User: The target is an EthD domain-containing protein: MPKGVLLVESRPSSPDRLDEFNKWYEEVHIPEVLALEGFVSARRLRPLDGDGPIVTIYDVDGEDLGAVASGLSSAARNGAFTWSDSMQMDPPPAMRFLEETPER

The starting binder is a nanobody: EVQLLESGGGLVQPGGSLRLSCAASGFTLSKYSMSWVRQAPGKGPEWVSAIDIYVGSTDYADSVKGRFTISRDNSKNTLYLQMNSLRAEDTAVYYCAKEHGMFPPVLDYRGQGTLVTVSS

Predicted starting complex, target first:
């Protein structure tokens, strides 16, 4: 199967809400994303230098990674996710879908 | 200088049709997911339809599936919403919006809207 990642960079809405943001993300948001077809696993990373957004990497696979990406967008638009105001939305999280390069 | 200009609204009888247009400037419309959102008098905003950038798929709220069709014309940098079989509950101001991100659909910009009134 084609494999890739969804890379998400996000921030708490303020520094004093970091614990609330992490708890919601880990206990609520990630499980809801992983319930979607094609989303295999997730891990969260923070900057080693202590400055910058929290990074969440979802491993994805499927016959059509574009369809996996469209499925995520459709779920969001159709109210599948529980949102928290502890996540900064101005600017909003940055996200990228990335495809694994072929081995040679 | 992102701008979105909605047009095509008006008064129509139940069962009628309208086609809304959204002229975009300041960005290339085909490079972003785009949505139509509506707001009925005295109610909050309701997402109606989207067209995404990945596989070009279209998406619709259950309340409009089978009646509304979203499309775009890249040569005119314009988004459309074809509305058929209109009902009184479709009465609202309709806005097009440039999406950013996925969760909730983050609307970077929207236009001033175009009023659709469905009444006998």
């Amino acid at each position: 199967m084609p494999k890739g990642v969804l890379l998400v960079e996000s921030r708490p809405s303020s520094p004093d809400r970091l614990d609330e943001f992490n708890k919601w993300y880990e206990e609520v948001h990630i499980p809801e994303v992983l319930a979607l077809e094609g989303f295999v696993s997730a891990r969260r990373l923070r900057p080693l230098d202590g400055d910058g957004p929290i990074v969440t990497i979802y491993d994805v696979d499927g016959e059509d990674l574009g369809a996996v990406a469209s499925g995520l967008s459709s779920a969001a638009r159709n109210g599948a996710f529980t949102w928290s105001d502890s996540m900064q939305m101005d600017p909003p999280p940055a996200m990228r879908f990335l495809e694994e390069t072929p081995e040679r | 200088e992102v701008q979105l200009l909605e047009s095509g609204g008006g008064l129509v009888q139940p069962g009628g049709s309208l086609r809304l247009s959204c002229a975009a400037s300041g960005f290339t419309l085909s490079k972003y997911s785009m949505s139509w959102v509506r707001q009925a008098p005295g109610k909050g905003p309701e997402w109606v339809s989207a067209i995404d950038i990945y596989v070009g798929s279209t998406d619709y709220a259950d309340s409009v599936k089978g009646r509304f069709t979203i499309s775009r014309d890249n040569s005119k940098n314009t988004l459309y919403l074809q509305m058929n079989s209109l009902r009184a509950e479709d009465t609202a101001v309709y806005y097009c919006a440039k999406e950013h991100g996925m969760f909730p659909p983050v609307l970077d910009y929207r236009g001033q809207g175009t009023l659709v009134t469905v009444s006998s």

Where do they meet?

Expert: The site spans a target helix from G66 to N78, loop residues including W83, M89, P92 and P93, and a strand carrying M95 and F97. The nanobody's CDR2 lies along the helix, while CDR3 reaches the mostly hydrophobic loops and strand. Numbering is sequential along each chain, with no antibody scheme. All structures and outcomes here are computed predictions, untested by experiment.

User: Binder S33, in CDR1, only grazes target R77. Evaluate S33E: better binder, worse binder, or equivalent?

Expert: Equivalent, as predicted. E33 hydrogen-bonds to target S73, but binder D59 loses its hydrogen bond to S74, so gains and losses may cancel. The starting design remains the running best.

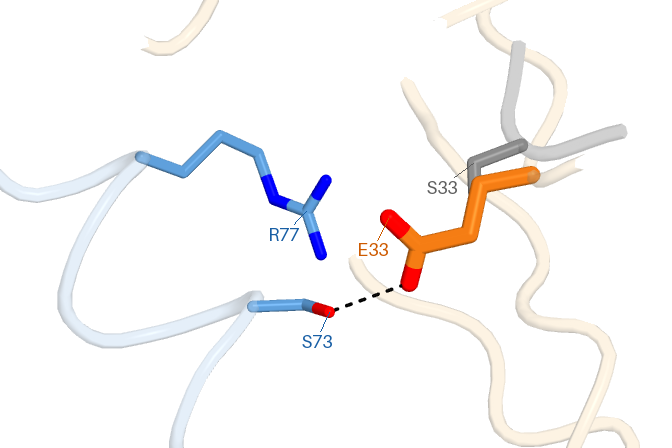
S33E near target S73 and R77, with the old side chain gray, the new one orange and target residues blue. The close-ups each come from a single predicted structure, whose polar contacts are dashed; the text counts only contacts that most of the models share.

User: Binder Y54, in CDR2, rests against target G66, A69 and F97. How does Y54W affect affinity?

Expert: No discernible effect is predicted. Tryptophan keeps those contacts, reaches S70 and hydrogen-bonds to S73. Tyrosine seems to cover this patch well enough already, and it stays.

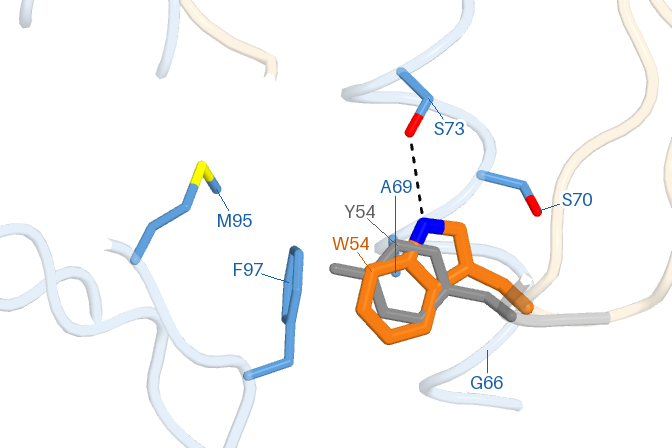
Y54W with target G66, A69, S70, S73 and F97.

User: Next door, binder V55 touches target G66. Tag V55L as better, worse or tie.

Expert: A predicted tie. Leucine still contacts only G66, so its extra carbon apparently finds little to bury. It is not kept.

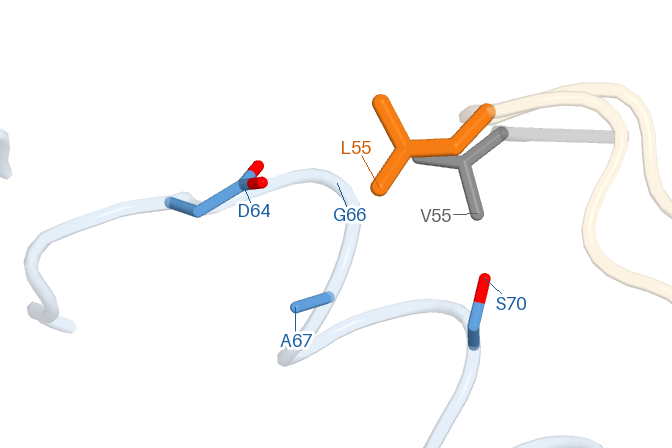
V55L with target D64, G66, A67 and S70.

User: Binder Y54 covers target G66, A69 and F97; D59 bonds to S74, R77 and N78; and M102, in CDR3, touches L72 and M95. Is a variant with Y54T, D59S and M102L worth synthesizing for tighter binding?

Expert: No, it is predicted to bind worse, and no reliable pose emerges. Removing both an aromatic ring and a salt-bridging carboxylate could explain this, but the three mutations cannot be judged separately.

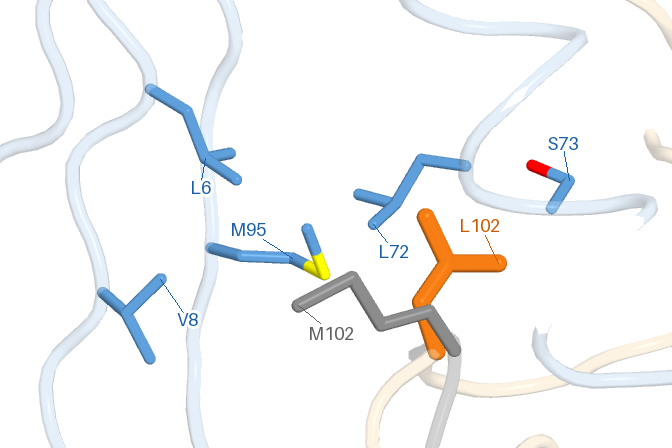
M102L with target V8, L72, S73 and M95.

User: Binder F103 sits against target H29, L72 and W83, V106 brushes M89, and Y54 covers the G66 patch. Do Y54E, F103G and V106I together favour or disfavour binding?

Expert: They disfavour binding in the prediction. The binder's placement is too uncertain to read contacts, though losing two aromatic side chains plausibly strips away much hydrophobic packing. The starting design stands.

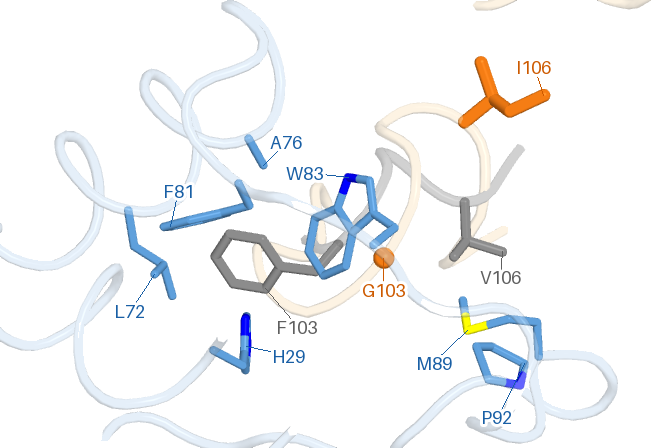
F103G and V106I with target H29, L72, W83 and M89.

User: Binder V55 touches target G66, G101 has no stable contact, and F103 meets H29, L72 and W83. Do V55D, G101S and F103L make the binder less effective?

Expert: No, it is predicted to be more effective, and all three enter the running best. D55 hydrogen-bonds to target S70, S101 meets P92, and L103 nestles among W83, M89, P92 and P93. A better fit against the loops may outweigh the bonds that binder D52 and D59 lose to the helix, but no single mutation can take the credit.

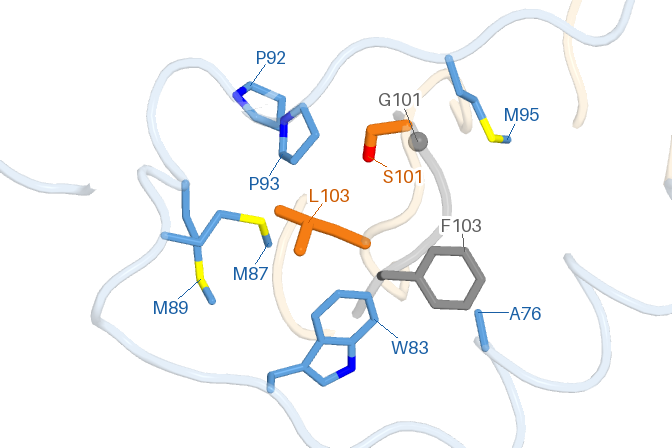
F103L and G101S with target W83, M89, P92 and P93.

User: Binder M102 now contacts target V8, L72 and M95. Evaluate M102A: better, worse or equivalent?

Expert: A better binder by prediction, so it is carried forward. The pose shifts: A102 rests on target P92, binder D55 reaches G66, and D59 regains its salt bridge to R77. The small side chain probably lets the nanobody settle in a way that methionine obstructs, despite methionine's own contacts.

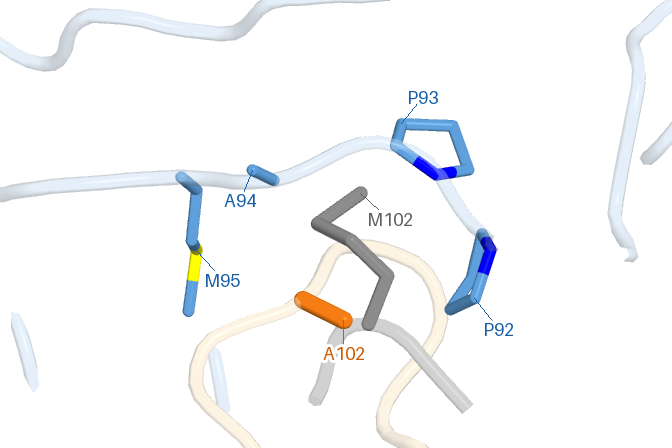
M102A, with the old binder laid onto the new pose, near target P92, P93, A94 and M95.

User: Binder H100, in CDR3, makes no lasting target contact. What does H100K do to affinity?

Expert: Nothing discernible in the prediction, so H100 stays. Lysine finds no partner either. Nearby, binder S101 gains contact with target P92 but loses its hydrogen bonds to the M95 backbone, and A102 leaves P92.

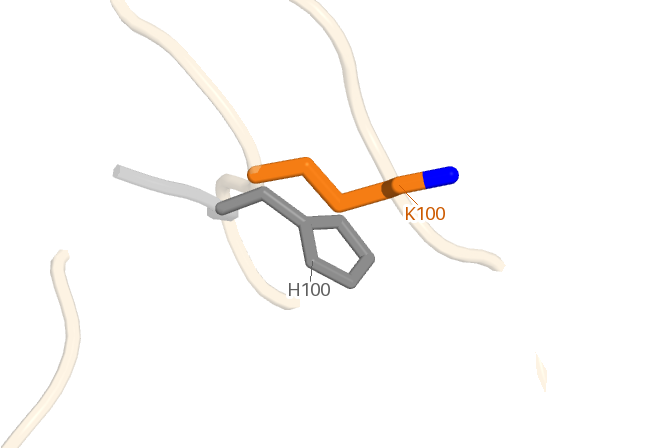
H100K, with no target residue close enough to be drawn.

User: Binder D52 touches target S70 and pairs with R77, Y54 covers the G66 patch, and L103 contacts L72, W83 and the P93 backbone. How would you tag D52E, Y54L and L103I together: better, worse or tie?

Expert: Worse, by a large predicted margin. E52 and I103 retain their predecessors' contacts, but L54 only skims G66 and A69 and loses F97. Binder D55 also sits near the like-charged target D64. The missing ring is a reasonable suspect, although this trial does not isolate it.

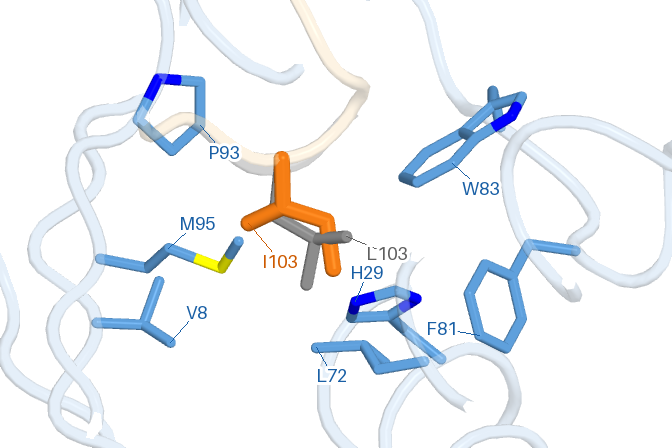
L103I with target L72, W83, P93 and M95.

User: Binder D52, in CDR2, lies against target S70 and forms a salt bridge with R77. Is D52R worth synthesizing for tighter binding?

Expert: No, it is expected to bind far worse, and it yields no dependable pose. The likely cause is that a bulky positive side chain replaces an acid right beside the positive R77.

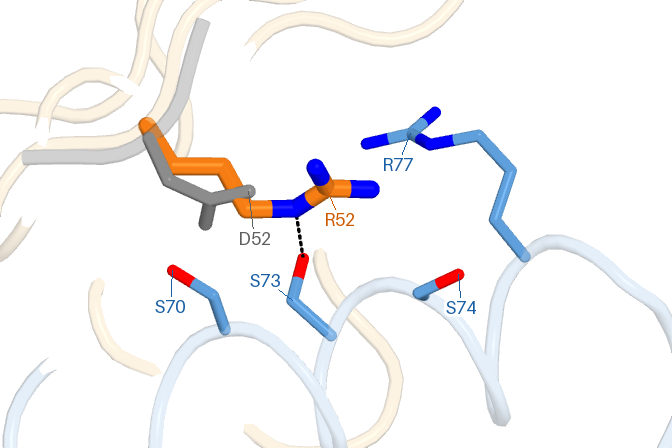
D52R with target S70, S73, S74 and R77.

User: Binder S57, also in CDR2, lightly touches target S70. Does S57L favour or disfavour binding?

Expert: It disfavours predicted binding. Leucine presses against S70, but binder Y54 loses target F97 and D55 loses G66. The added contact may come at the cost of nudging its neighbours out of place.

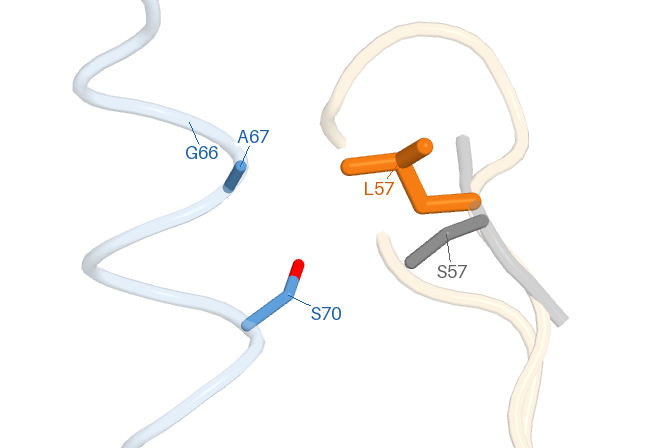
S57L with target G66, A67 and S70.

User: Binder D55 touches target G66 and hydrogen-bonds to S70, S57 grazes S70, and V106 rests on P92. Do D55V, S57R and V106A render the binder less effective?

Expert: No, it is modelled as equally effective, and the running best is unchanged. R57 lies along S70 and S74 and hydrogen-bonds to S74, while V55 and A106 keep G66 and P92. The gains may be offset by losing the hydrogen bond at position 55 and the salt bridge from binder D52 to R77.

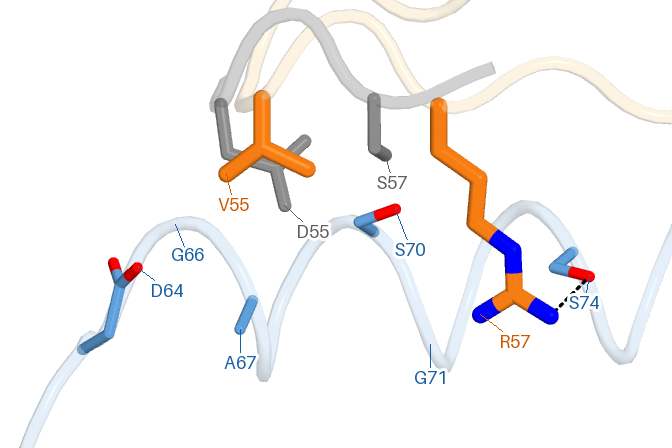
D55V and S57R with target G66, S70 and S74.

User: In the running best, D52 still meets target S70 and R77. Evaluate D52T: better, worse or equivalent?

Expert: A worse binder, by prediction. Threonine touches and hydrogen-bonds to S70 but cannot form the salt bridge, and binder D55 ends up near target D64. Alongside D52R, this suggests that negative charge matters here: removing it hurts, and reversing it hurts more.

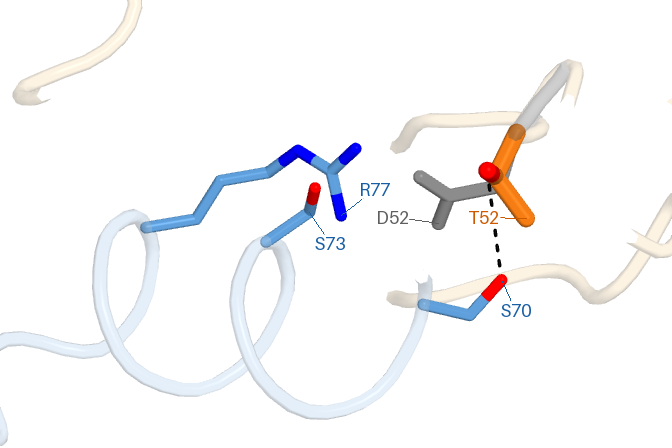
D52T with target S70, S73 and R77.

User: Binder I53 in CDR2, and H100 and L107 in CDR3, all lack consistent target contacts. How do I53K, H100K and L107Y affect affinity?

Expert: Predicted affinity increases, and all three join the running best. Neither lysine engages the target, and Y107 only brushes R77. Binder S101 trades its hydrogen bonds with target M95 for one to the P93 backbone. The contacts do not clearly explain the gain, though the earlier tie for H100K suggests that it is insufficient alone.

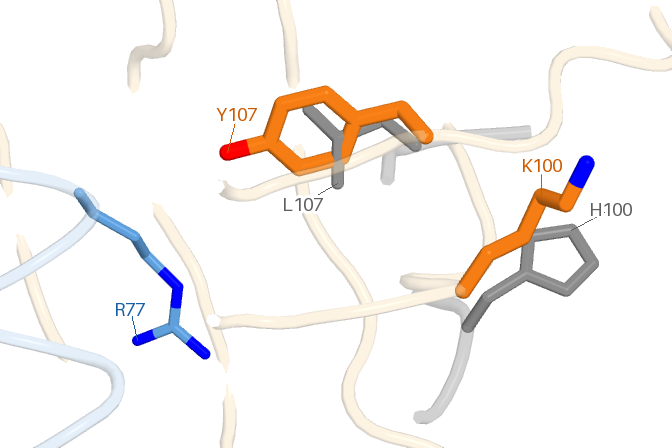
H100K and L107Y with target R77.

User: Binder E99, in CDR3, forms a salt bridge with target R77. Tag E99R as better, worse or tie.

Expert: Far worse in the prediction, so E99 stays. R99 hydrogen-bonds to S73 but puts positive charge beside R77, which also loses its contacts with binder A50 and D52. Repulsion probably disrupts the cluster around that target arginine.

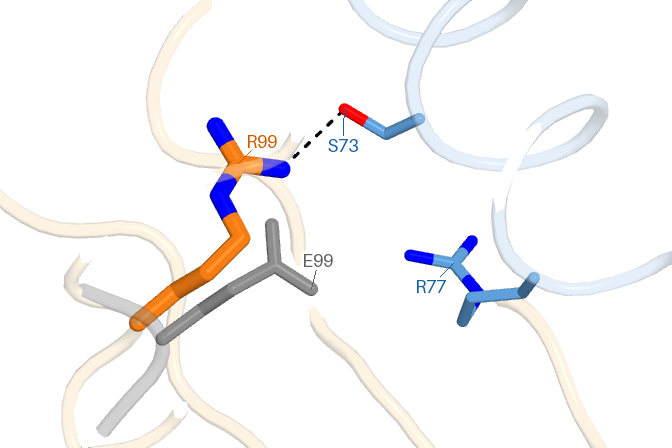
E99R with target S73 and R77.

User: Binder S101 touches target P92 and hydrogen-bonds to the P93 backbone. Is S101D worth synthesizing for tighter binding?

Expert: Yes, likely so: predicted binding improves, making this the running best. D101 forms a backbone-to-backbone hydrogen bond with target M95, binder L103 forms another with P93, and A102 returns to P92. With no salt bridge appearing, aspartate may act by favouring a loop shape that pairs with the target backbone.

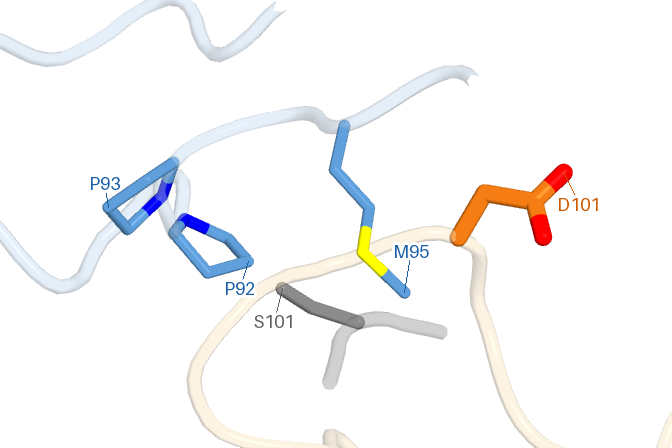
S101D with target P92, P93 and M95.

User: Binder S33 grazes target R77, P104 sits on W83 and M89, and P105 on A76 and R77. Do S33P, P104V and P105E favour or disfavour binding?

Expert: They strongly disfavour predicted binding and leave no trustworthy pose. The two CDR3 prolines probably stiffen the loop as well as supplying packing, while a new proline could distort CDR1. Their separate effects are unknown.

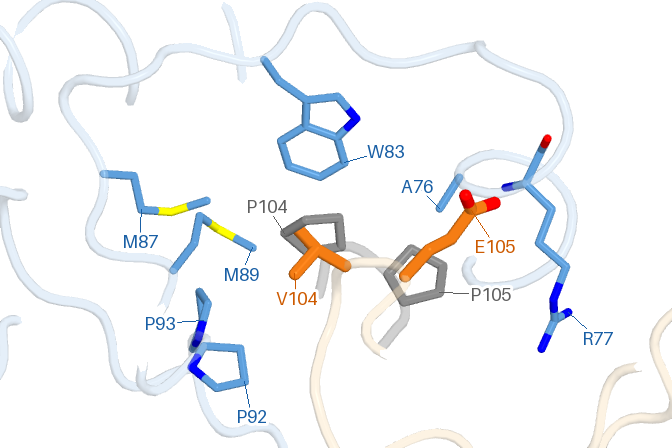
P104V and P105E with target A76, R77, W83 and M89.

User: Which design comes out best overall?

Expert: The best design is: EVQLLESGGGLVQPGGSLRLSCAASGFTLSKYSMSWVRQAPGKGPEWVSAIDKYDGSTDYADSVKGRFTISRDNSKNTLYLQMNSLRAEDTAVYYCAKEKDALPPVYDYRGQGTLVTVSS

It carries I53K, V55D, H100K, G101D, M102A, F103L and L107Y. It is predicted to bind far better than the start, with a confidently modelled interface.

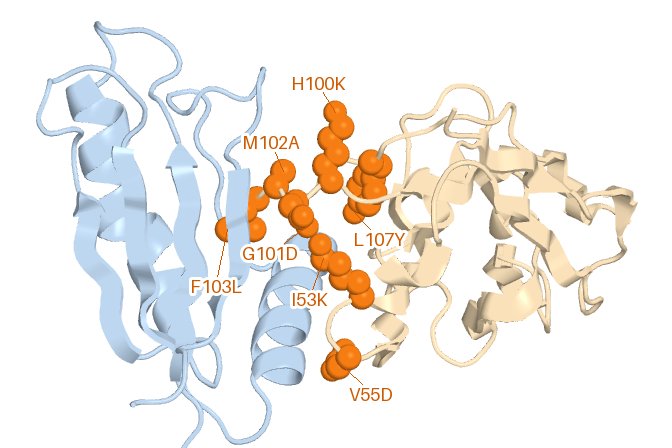
The whole final complex, with the target pale blue, the binder pale orange and side chains that differ from the start as orange spheres.

User: What does this target want from a binder?

Expert: The predictions favour acids at binder positions 52, 59 and 99 around target R77, with W47, A50 and P105 packed against it. Along the helix, they favour an aromatic residue at 54, tyrosine or tryptophan, spanning target G66, A69 and F97. Position 55 is more tolerant.

In CDR3, they favour aspartate at 101, a small side chain at 102 and a hydrophobic one such as leucine at 103, against target L72 and W83. This stretch pairs with the backbone of target P93 and M95, while binder P104 covers W83 and M89.

They argue against arginine at 52 or 99, threonine at 52 and leucine at 57. Removing the ring at 54, the side chain at 103 or the prolines at 104 and 105 also looks costly, though that evidence comes only from combined mutations.